The starting design is a 63-residue minibinder whose three helices all rest against its target, a Pleosporales protein annotated as "Tat pathway signal sequence".

Target: MFFLAGRSSPKRCPETWFPSIGEHAPIDAVRFHGNLEYASPFKGPPSQEVDEAWDRIAPLGVISISEEAYGGLNASKHAVKVPPEAGTGYMAVFEGIHLVHCVRSLWETTYPTYYTAQHTMSIQNPAEWHAHLDHCADILRQKLMCDADAHLITYNWIKNHYAPKPNFNVQHQCRNYERLLDITAKQKIDGGKFENGWILRPLDRPVVEFDQPPFESDADG

Starting design: SFEDMSDEEKAEYIAEKMLEVIEKMERGEASEEEMDALFDAVFYGPLNGKVMRRLNELMRERE

Here is the predicted structure of the unmutated complex.
Amino acid sequence: MFFLAGRSSPKRCPETWFPSIGEHAPIDAVRFHGNLEYASPFKGPPSQEVDEAWDRIAPLGVISISEEAYGGLNASKHAVKVPPEAGTGYMAVFEGIHLVHCVRSLWETTYPTYYTAQHTMSIQNPAEWHAHLDHCADILRQKLMCDADAHLITYNWIKNHYAPKPNFNVQHQCRNYERLLDITAKQKIDGGKFENGWILRPLDRPVVEFDQPPFESDADG
Amino acid sequence: SFEDMSDEEKAEYIAEKMLEVIEKMERGEASEEEMDALFDAVFYGPLNGKVMRRLNELMRERE
Repeated sequence: MFFLAGRSSPKRCPETWFPSIGEHAPIDAVRFHGNLEYASPFKGPPSQEVDEAWDRIAPLGVISISEEAYGGLNASKHAVKVPPEAGTGYMAVFEGIHLVHCVRSLWETTYPTYYTAQHTMSIQNPAEWHAHLDHCADILRQKLMCDADAHLITYNWIKNHYAPKPNFNVQHQCRNYERLLDITAKQKIDGGKFENGWILRPLDRPVVEFDQPPFESDADG
Repeated sequence: SFEDMSDEEKAEYIAEKMLEVIEKMERGEASEEEMDALFDAVFYGPLNGKVMRRLNELMRERE
């Protein structure tokens, strides 16, 4: 609806993923809980309950997408397929879920006495640690600038404060994030190539490989 | 076998392996491959959140 009905968007970068999965995420009116003192299940101090809350909304959730869905993405022509022993289709993750994962990664750095594995990684391999977090911040910056949110934060007078205070409880029209989580759970790759937590390069067949992920979809390795 | 494990069992197995990598890193003994495997497991892999959470639990238990 947002990009399909009223905007006359260019066809070359459509939101074709939704047609490929057969549904649009509905848009709901949501008012943010923006007060600094709001007791969000995603705020510190961290705990098992907070960790579980983040786990629920920020799974990386690698899914298998069909050849048809892949063909509609204008993705690299050499995108990685699901290994034949684990299934069919192409490996993908919803960008929106990855962006929430990035928020979580940055937030956890503010609690190093609780997230001690992350703290150890930051000390013992700072170059790769900072490369990951710089990526998290930069991809969020790009997405936020791309969205160019024009909602307005207004101000209120607050008891015992001389200056106006921003009211972050702004109403938004939100897509259905829960639908993305549901699709991810249903299409998640499950299989034997994840033994070390990630799929490994096959040894029994050639692959097209790049020095780094290609910027252009038609690049050759 | 690993492929027959539940996601929770897989995450536990991976987290225990990654704890060994963390301990090697603390001693300056981790290889580049081991450090890459840790980062992939906790940030990029399909069980990353479960692995990271379990790894942090194991880290707290050793203290």

The binder's first helix runs from the target's Glu195 loop to its Gln124, the second lies across target Met121 and Trp129, and the third meets target Asp55 and Ala117. All structures and outcomes here are computed predictions, untested by experiment.

## Design 1: Asp36

Binder Asp36 sits in the second helix, near the like charge of target Glu128. How does aspartate 36 to serine rate as a change to binding?

Result: Neutral, the prediction suggests. Serine only grazes Glu128, and the repulsion it removes probably costs little. The starting design stays.

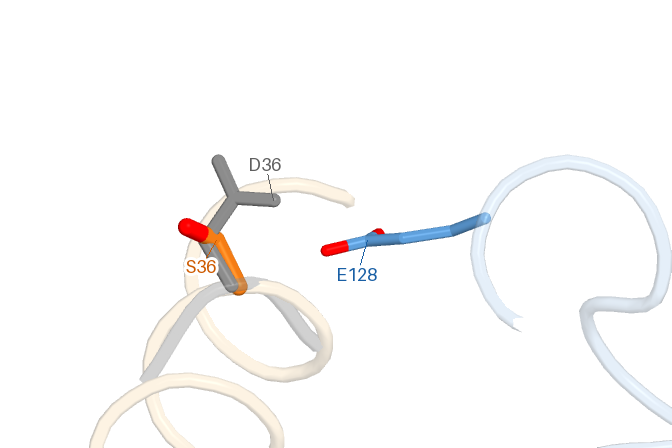
Aspartate 36 to serine beside target Glu128, with the old side chain gray, the new one orange and target residues blue. The close-ups each come from a single predicted structure, whose polar contacts are dashed; the text follows the consensus of the predictions, so the two can differ.

## Design 2: Ile14

In the first helix, binder Ile14 rests on target Gly197. True or false: isoleucine 14 to leucine would boost affinity?

Result: True, predicted affinity rises sharply, making this the best design so far. Leucine only brushes target Asn196 and Gly197. Elsewhere, binder Glu26 reaches target Gln124, binder Phe43 trades target Met121 for Leu133, and binder Asp7 loses its salt bridge to target Lys188. The local contacts do not explain the gain; the binder may settle differently overall.

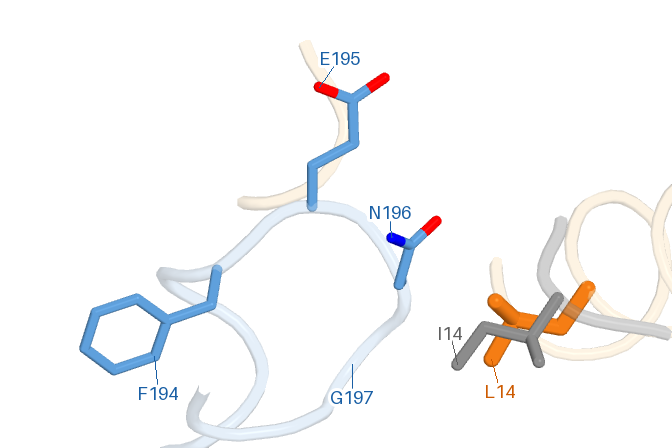
Isoleucine 14 to leucine, with target Asn196 and Gly197.

## Design 3: Met35

Binder Met35, in the second helix, lightly touches target Asn125. Would binding be better or worse after changing methionine 35 to glutamine?

Result: Better, as modelled, and the change is kept. Glutamine's amide hydrogen-bonds to Asn125, probably suiting this polar neighbour better than methionine does.

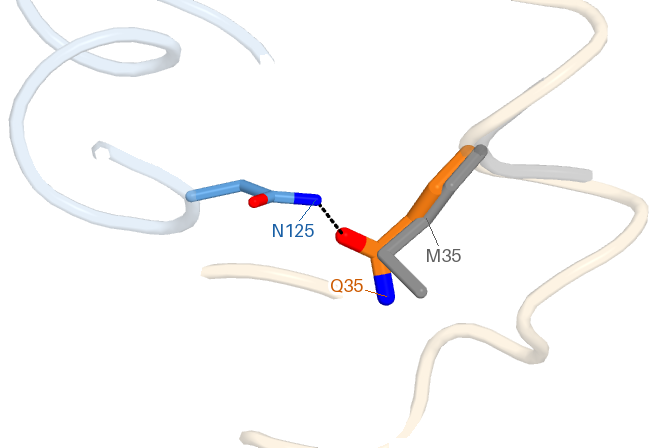
Methionine 35 to glutamine, with target Asn125.

## Design 4: Met59

From the third helix, binder Met59 lies against target Thr116 and Ala117. How does methionine 59 to phenylalanine rate?

Result: Harmful to predicted binding, so methionine stays. The ring also reaches target Thr120, but binder Tyr13 loses a hydrogen bond to target Glu195, and binder Ile22 trades target Ala117 for Met121. The rigid ring may displace the first helix.

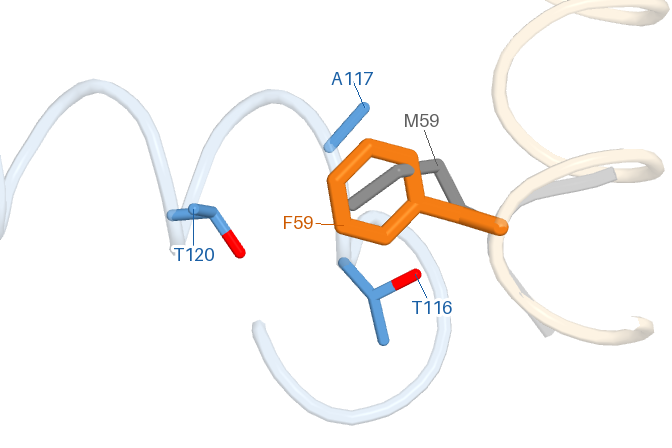
Methionine 59 to phenylalanine, with target Thr116, Ala117 and Thr120.

## Design 5: Glu63

The binder's terminal Glu63 has no lasting contact with the target. True or false: glutamate 63 to aspartate would raise affinity?

Result: False; computed affinity stays level, and glutamate remains. Aspartate keeps the charge and likewise finds no stable partner.

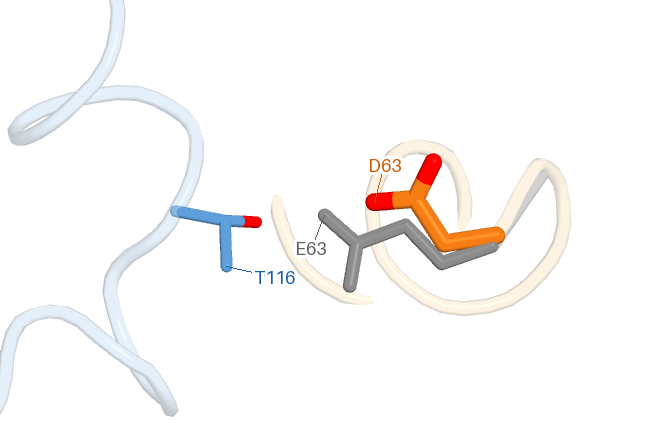
Glutamate 63 to aspartate, with target Thr116.

## Design 6: Glu3

Glu3, in the binder's opening loop, skims target Gly192 and Lys193. Would the binder bind better or worse after changing glutamate 3 to histidine?

Result: Neither, binding is expected to be similar. Histidine leans on Lys193, apparently to little advantage, and is not kept.

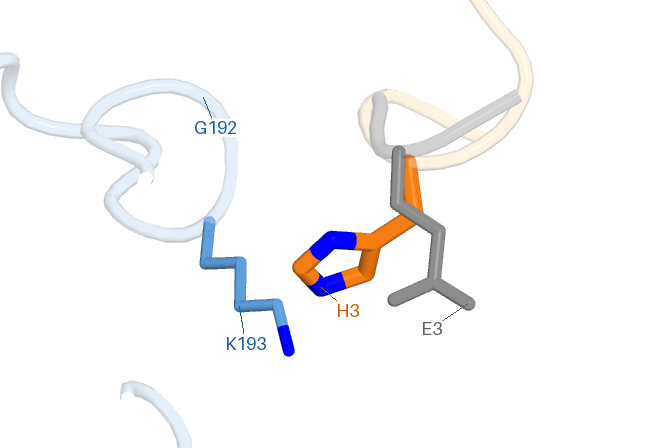
Glutamate 3 to histidine, with target Gly192 and Lys193.

## Design 7: Leu38

Binder Leu38, in the second helix, presses against target Met121. How does leucine 38 to valine rate?

Result: Harmful, by the prediction, so leucine stays. Valine still meets Met121, but its shorter side chain probably fits less snugly, and its branching near the backbone is less favorable in a helix.

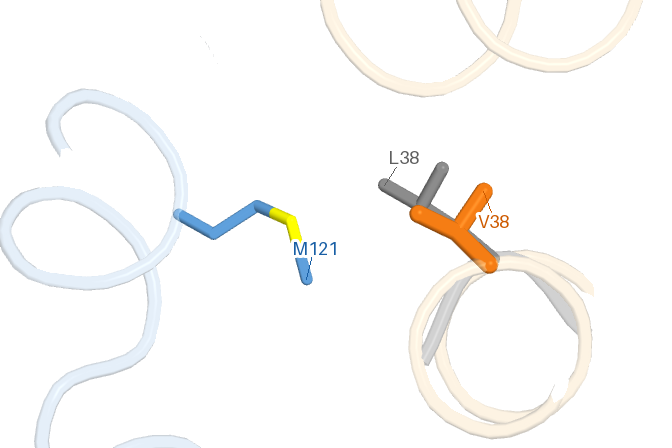
Leucine 38 to valine, with target Met121.

## Design 8: Gly49

Gly49, in the binder's third helix, just reaches target Asp55. True or false: glycine 49 to arginine would strengthen binding?

Result: False; predicted affinity falls steeply, and glycine remains. Arginine contacts Asp55 and forms a salt bridge with target Glu108, but also lies against the target's positive Arg104. Crowding and repulsion likely outweigh the new pairing.

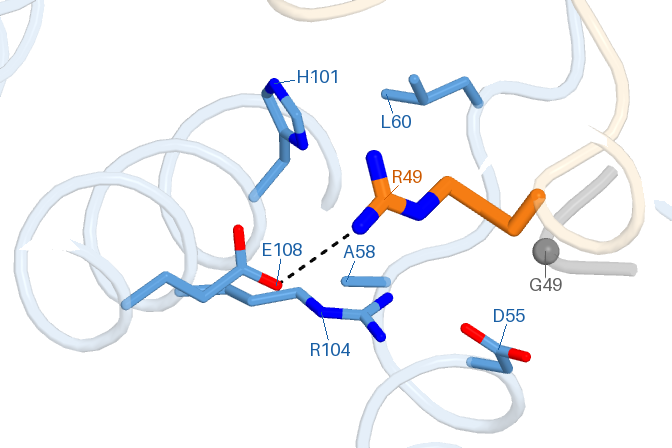
Glycine 49 to arginine, with target Asp55, Arg104 and Glu108.

## Design 9: Ala41

Binder Ala41, in the second helix, grazes target Trp198. Would the binder hold better or worse after changing alanine 41 to leucine?

Result: Neither, modelled binding is similar, so alanine stays. The new leucine and binder Leu14 settle on target Gly197, and binder Pro46 meets target Gly191. These contacts with glycines may be too shallow to matter.

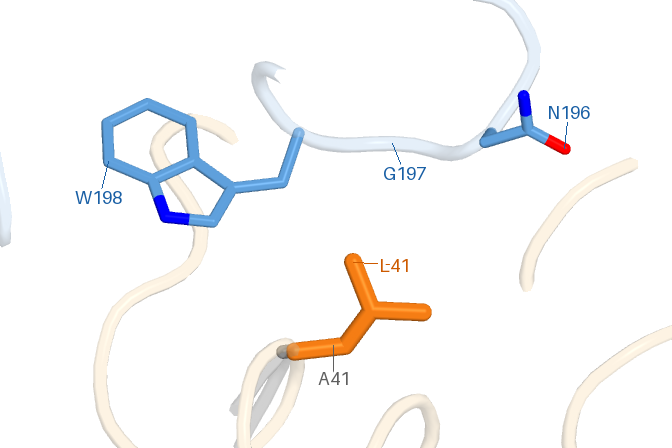
Alanine 41 to leucine, with target Gly197 and Trp198.

## Design 10: Phe43

In the second helix, binder Phe43 nestles against target Trp129, His132 and Leu133, with a backbone hydrogen bond to target His101. How does phenylalanine 43 to alanine rate?

Result: Very harmful to computed binding, and the change is dropped. Alanine loses those contacts and merely brushes target Leu60. Binder Tyr13 and Gln35 also lose their hydrogen bonds to the target, suggesting that the ring anchors the wider interface.

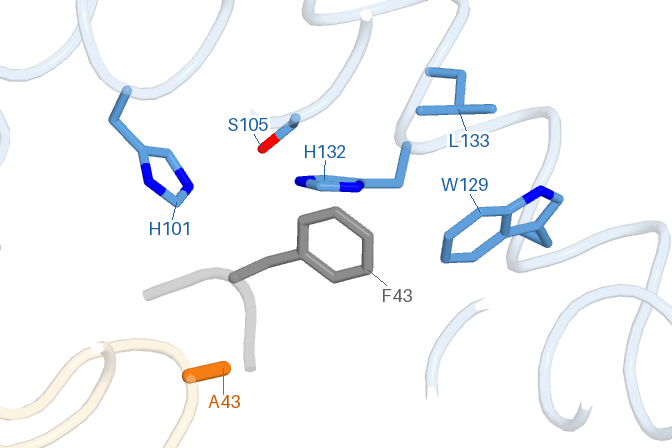
Phenylalanine 43 to alanine, with target His101, Trp129, His132 and Leu133.

## Design 11: Phe39

A helical turn away, binder Phe39 touches target Met121, Asn125, Glu128 and Trp129. True or false: phenylalanine 39 to histidine would boost affinity?

Result: False; predicted affinity drops greatly, so phenylalanine stays. Histidine keeps Glu128 and hydrogen-bonds to target His132, but leaves the other partners, and the first helix loses contacts too. A smaller, polar ring seems a poor substitute against Met121 and Trp129.

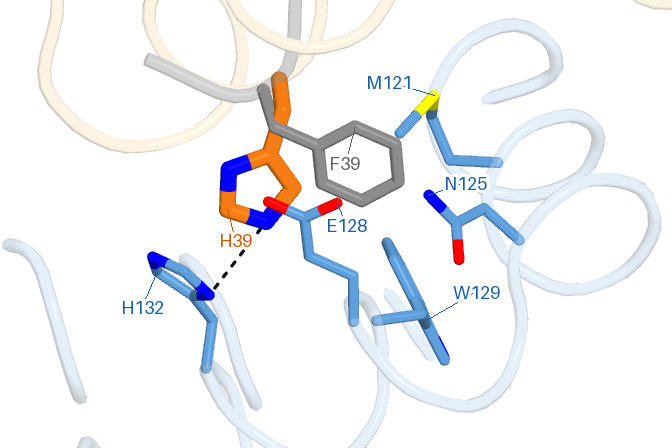
Phenylalanine 39 to histidine, with target Met121, Glu128, Trp129 and His132.

## Design 12: Val42

Val42, also in the binder's second helix, rests on target Met121. After changing valine 42 to isoleucine, would the binder grip its target better or worse?

Result: Worse, according to the prediction, and valine remains. Isoleucine has the same partner, so the contacts offer no explanation; its extra carbon may crowd the site.

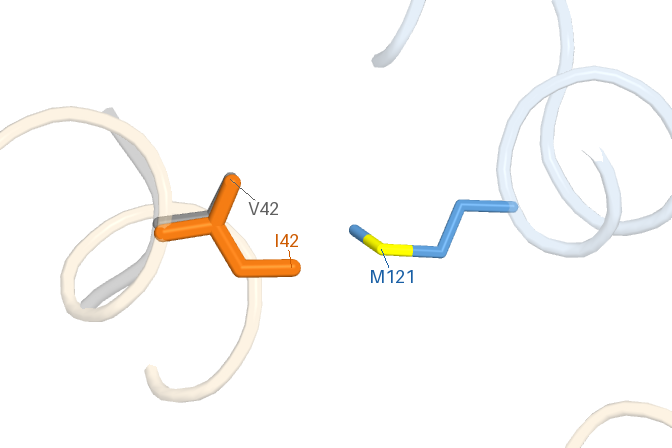
Valine 42 to isoleucine, with target Met121.

## Design 13: Met25

Binder Met25, in the first helix, lies along target Gln124. How does methionine 25 to threonine rate?

Result: Harmful, as modelled, so methionine stays. Threonine still touches Gln124, but binder Ile22 leaves target Ala117 and Thr120 for a backbone hydrogen bond to Gln124. The shorter side chain may let the helix shift out of its packing.

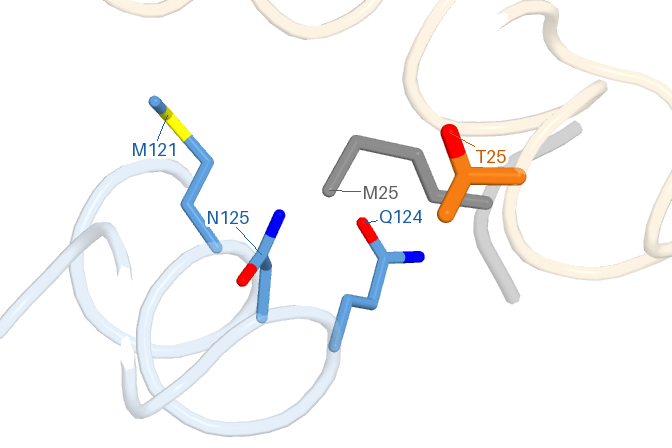
Methionine 25 to threonine, with target Met121, Gln124 and Asn125.

## Design 14: Arg60

Binder Arg60, in the third helix, leans on target Tyr114 and hydrogen-bonds to its backbone. True or false: arginine 60 to histidine would raise affinity?

Result: False; expected affinity holds level, and arginine remains. Histidine preserves the backbone bond and adds one to target Thr116, perhaps offsetting the lost packing.

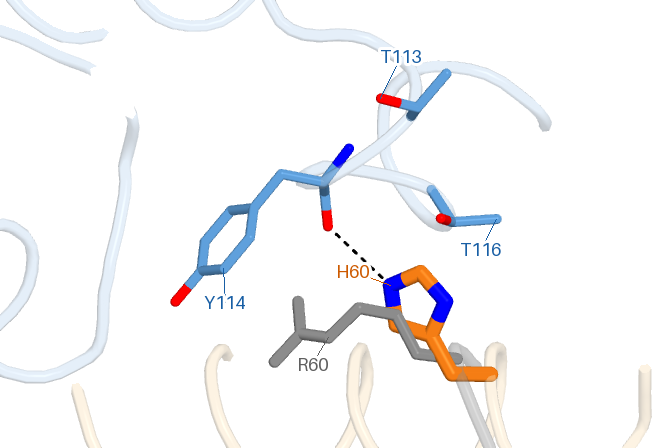
Arginine 60 to histidine, with target Tyr114 and Thr116.

## Design 15: Leu47

Leu47, in the loop between the binder's second and third helices, touches target Gly197. Would binding be better or worse after changing leucine 47 to aspartate?

Result: Better, by the prediction, and this becomes the best design so far. Aspartate forms a salt bridge with target Lys188, a charge pairing that is probably worth more than leucine's contact with glycine.

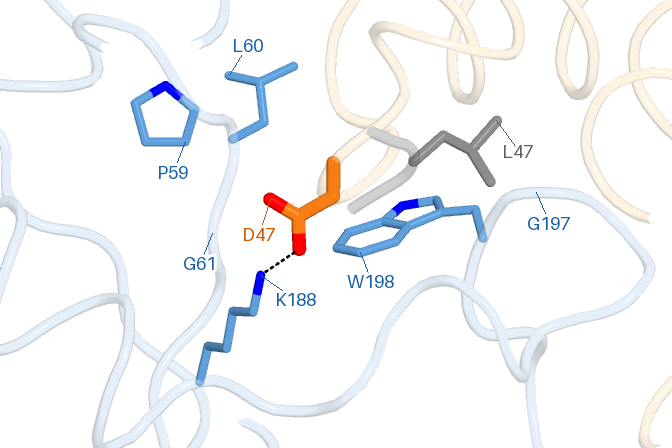
Leucine 47 to aspartate, with target Lys188 and Gly197.

## Design 16: Met59

In the best design so far, binder Met59 spans target Thr116, Ala117 and Thr120. How does methionine 59 to tryptophan rate?

Result: Harmful to predicted binding, so methionine stays. Tryptophan retains these partners and hydrogen-bonds to Thr120, while binder Phe39 and Tyr44 gain interactions with target His132. Those gains leave the decline unexplained, though, as with phenylalanine, a bulky ring may fit less comfortably than a flexible chain.

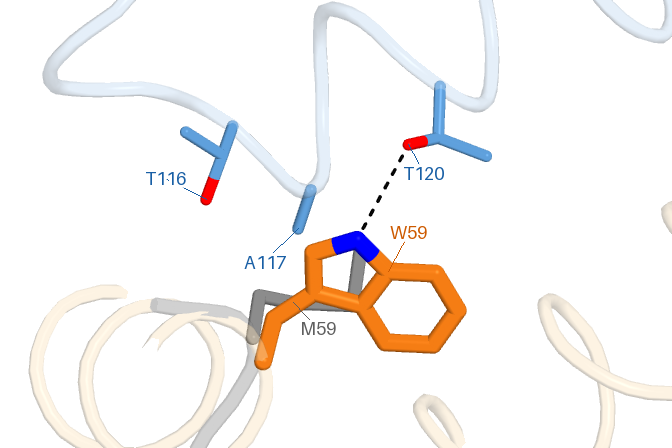
Methionine 59 to tryptophan, with target Thr116, Ala117 and Thr120.

## Design 17: Glu26

Binder Glu26, in the first helix, lies against target Thr120 and Gln124. True or false: glutamate 26 to aspartate would strengthen binding?

Result: False; computed affinity goes down, and glutamate remains. Aspartate hydrogen-bonds to Gln124 but loses Thr120, and binder Ile22 shifts as it does with threonine at position 25. With the charge unchanged, length is the likely issue.

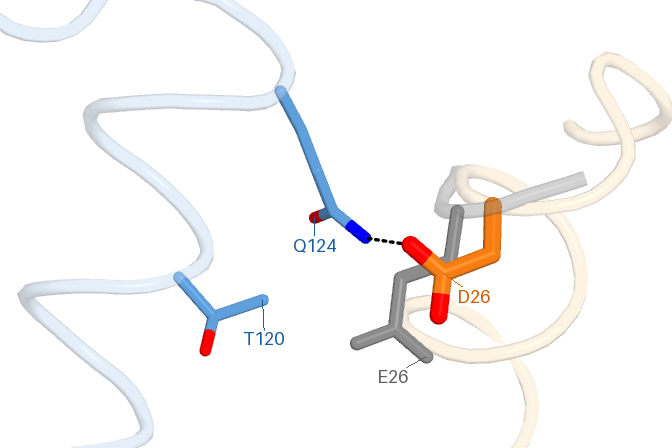
Glutamate 26 to aspartate, with target Thr120 and Gln124.

## Design 18: Tyr13

Tyr13, in the binder's first helix, rests on target Glu195 and hydrogen-bonds to it. Would the design bind better or worse after changing tyrosine 13 to arginine?

Result: Neither, binding is predicted to be similar, so tyrosine stays. Arginine forms a salt bridge with Glu195, apparently an even trade.

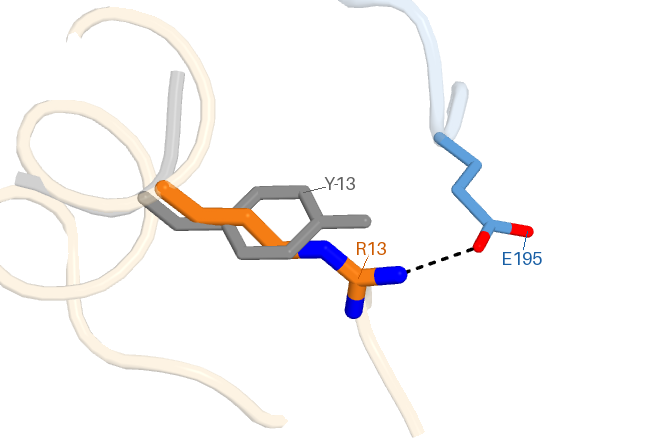
Tyrosine 13 to arginine, with target Glu195.

## What the target wants

The best design overall combines isoleucine 14 to leucine, methionine 35 to glutamine and leucine 47 to aspartate. It is predicted to bind far better than the start, with a confidently modelled interface.

Final design: SFEDMSDEEKAEYLAEKMLEVIEKMERGEASEEEQDALFDAVFYGPDNGKVMRRLNELMRERE

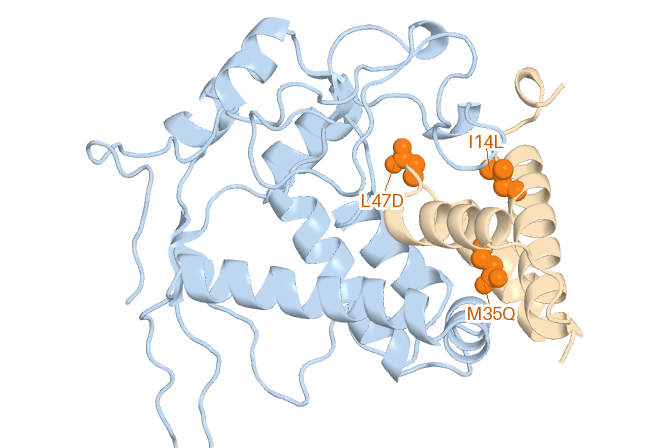
The final complex, with the target pale blue, the binder pale orange and the changed side chains as orange spheres.

The predictions favor a hydrophobic core on the binder's second helix: phenylalanines at 39 and 43 around target Trp129, with Leu38 and Val42 fitted to target Met121. Around it, they favor leucine at 14, a hydrogen-bonding glutamine at 35 for target Asn125, and a negative charge at 47 for target Lys188. Long, flexible side chains at binder positions 25, 26 and 59 appear to suit the target helix from Thr116 to Gln124.

Binder positions 3, 13, 36, 41, 60 and 63 tolerate the changes tried without predicted benefit. The predictions argue against small or polar replacements for the core rings, shorter side chains at 25, 26 or 38, extra bulk at 42, aromatic rings at 59, and arginine at 49 beside the target's Arg104.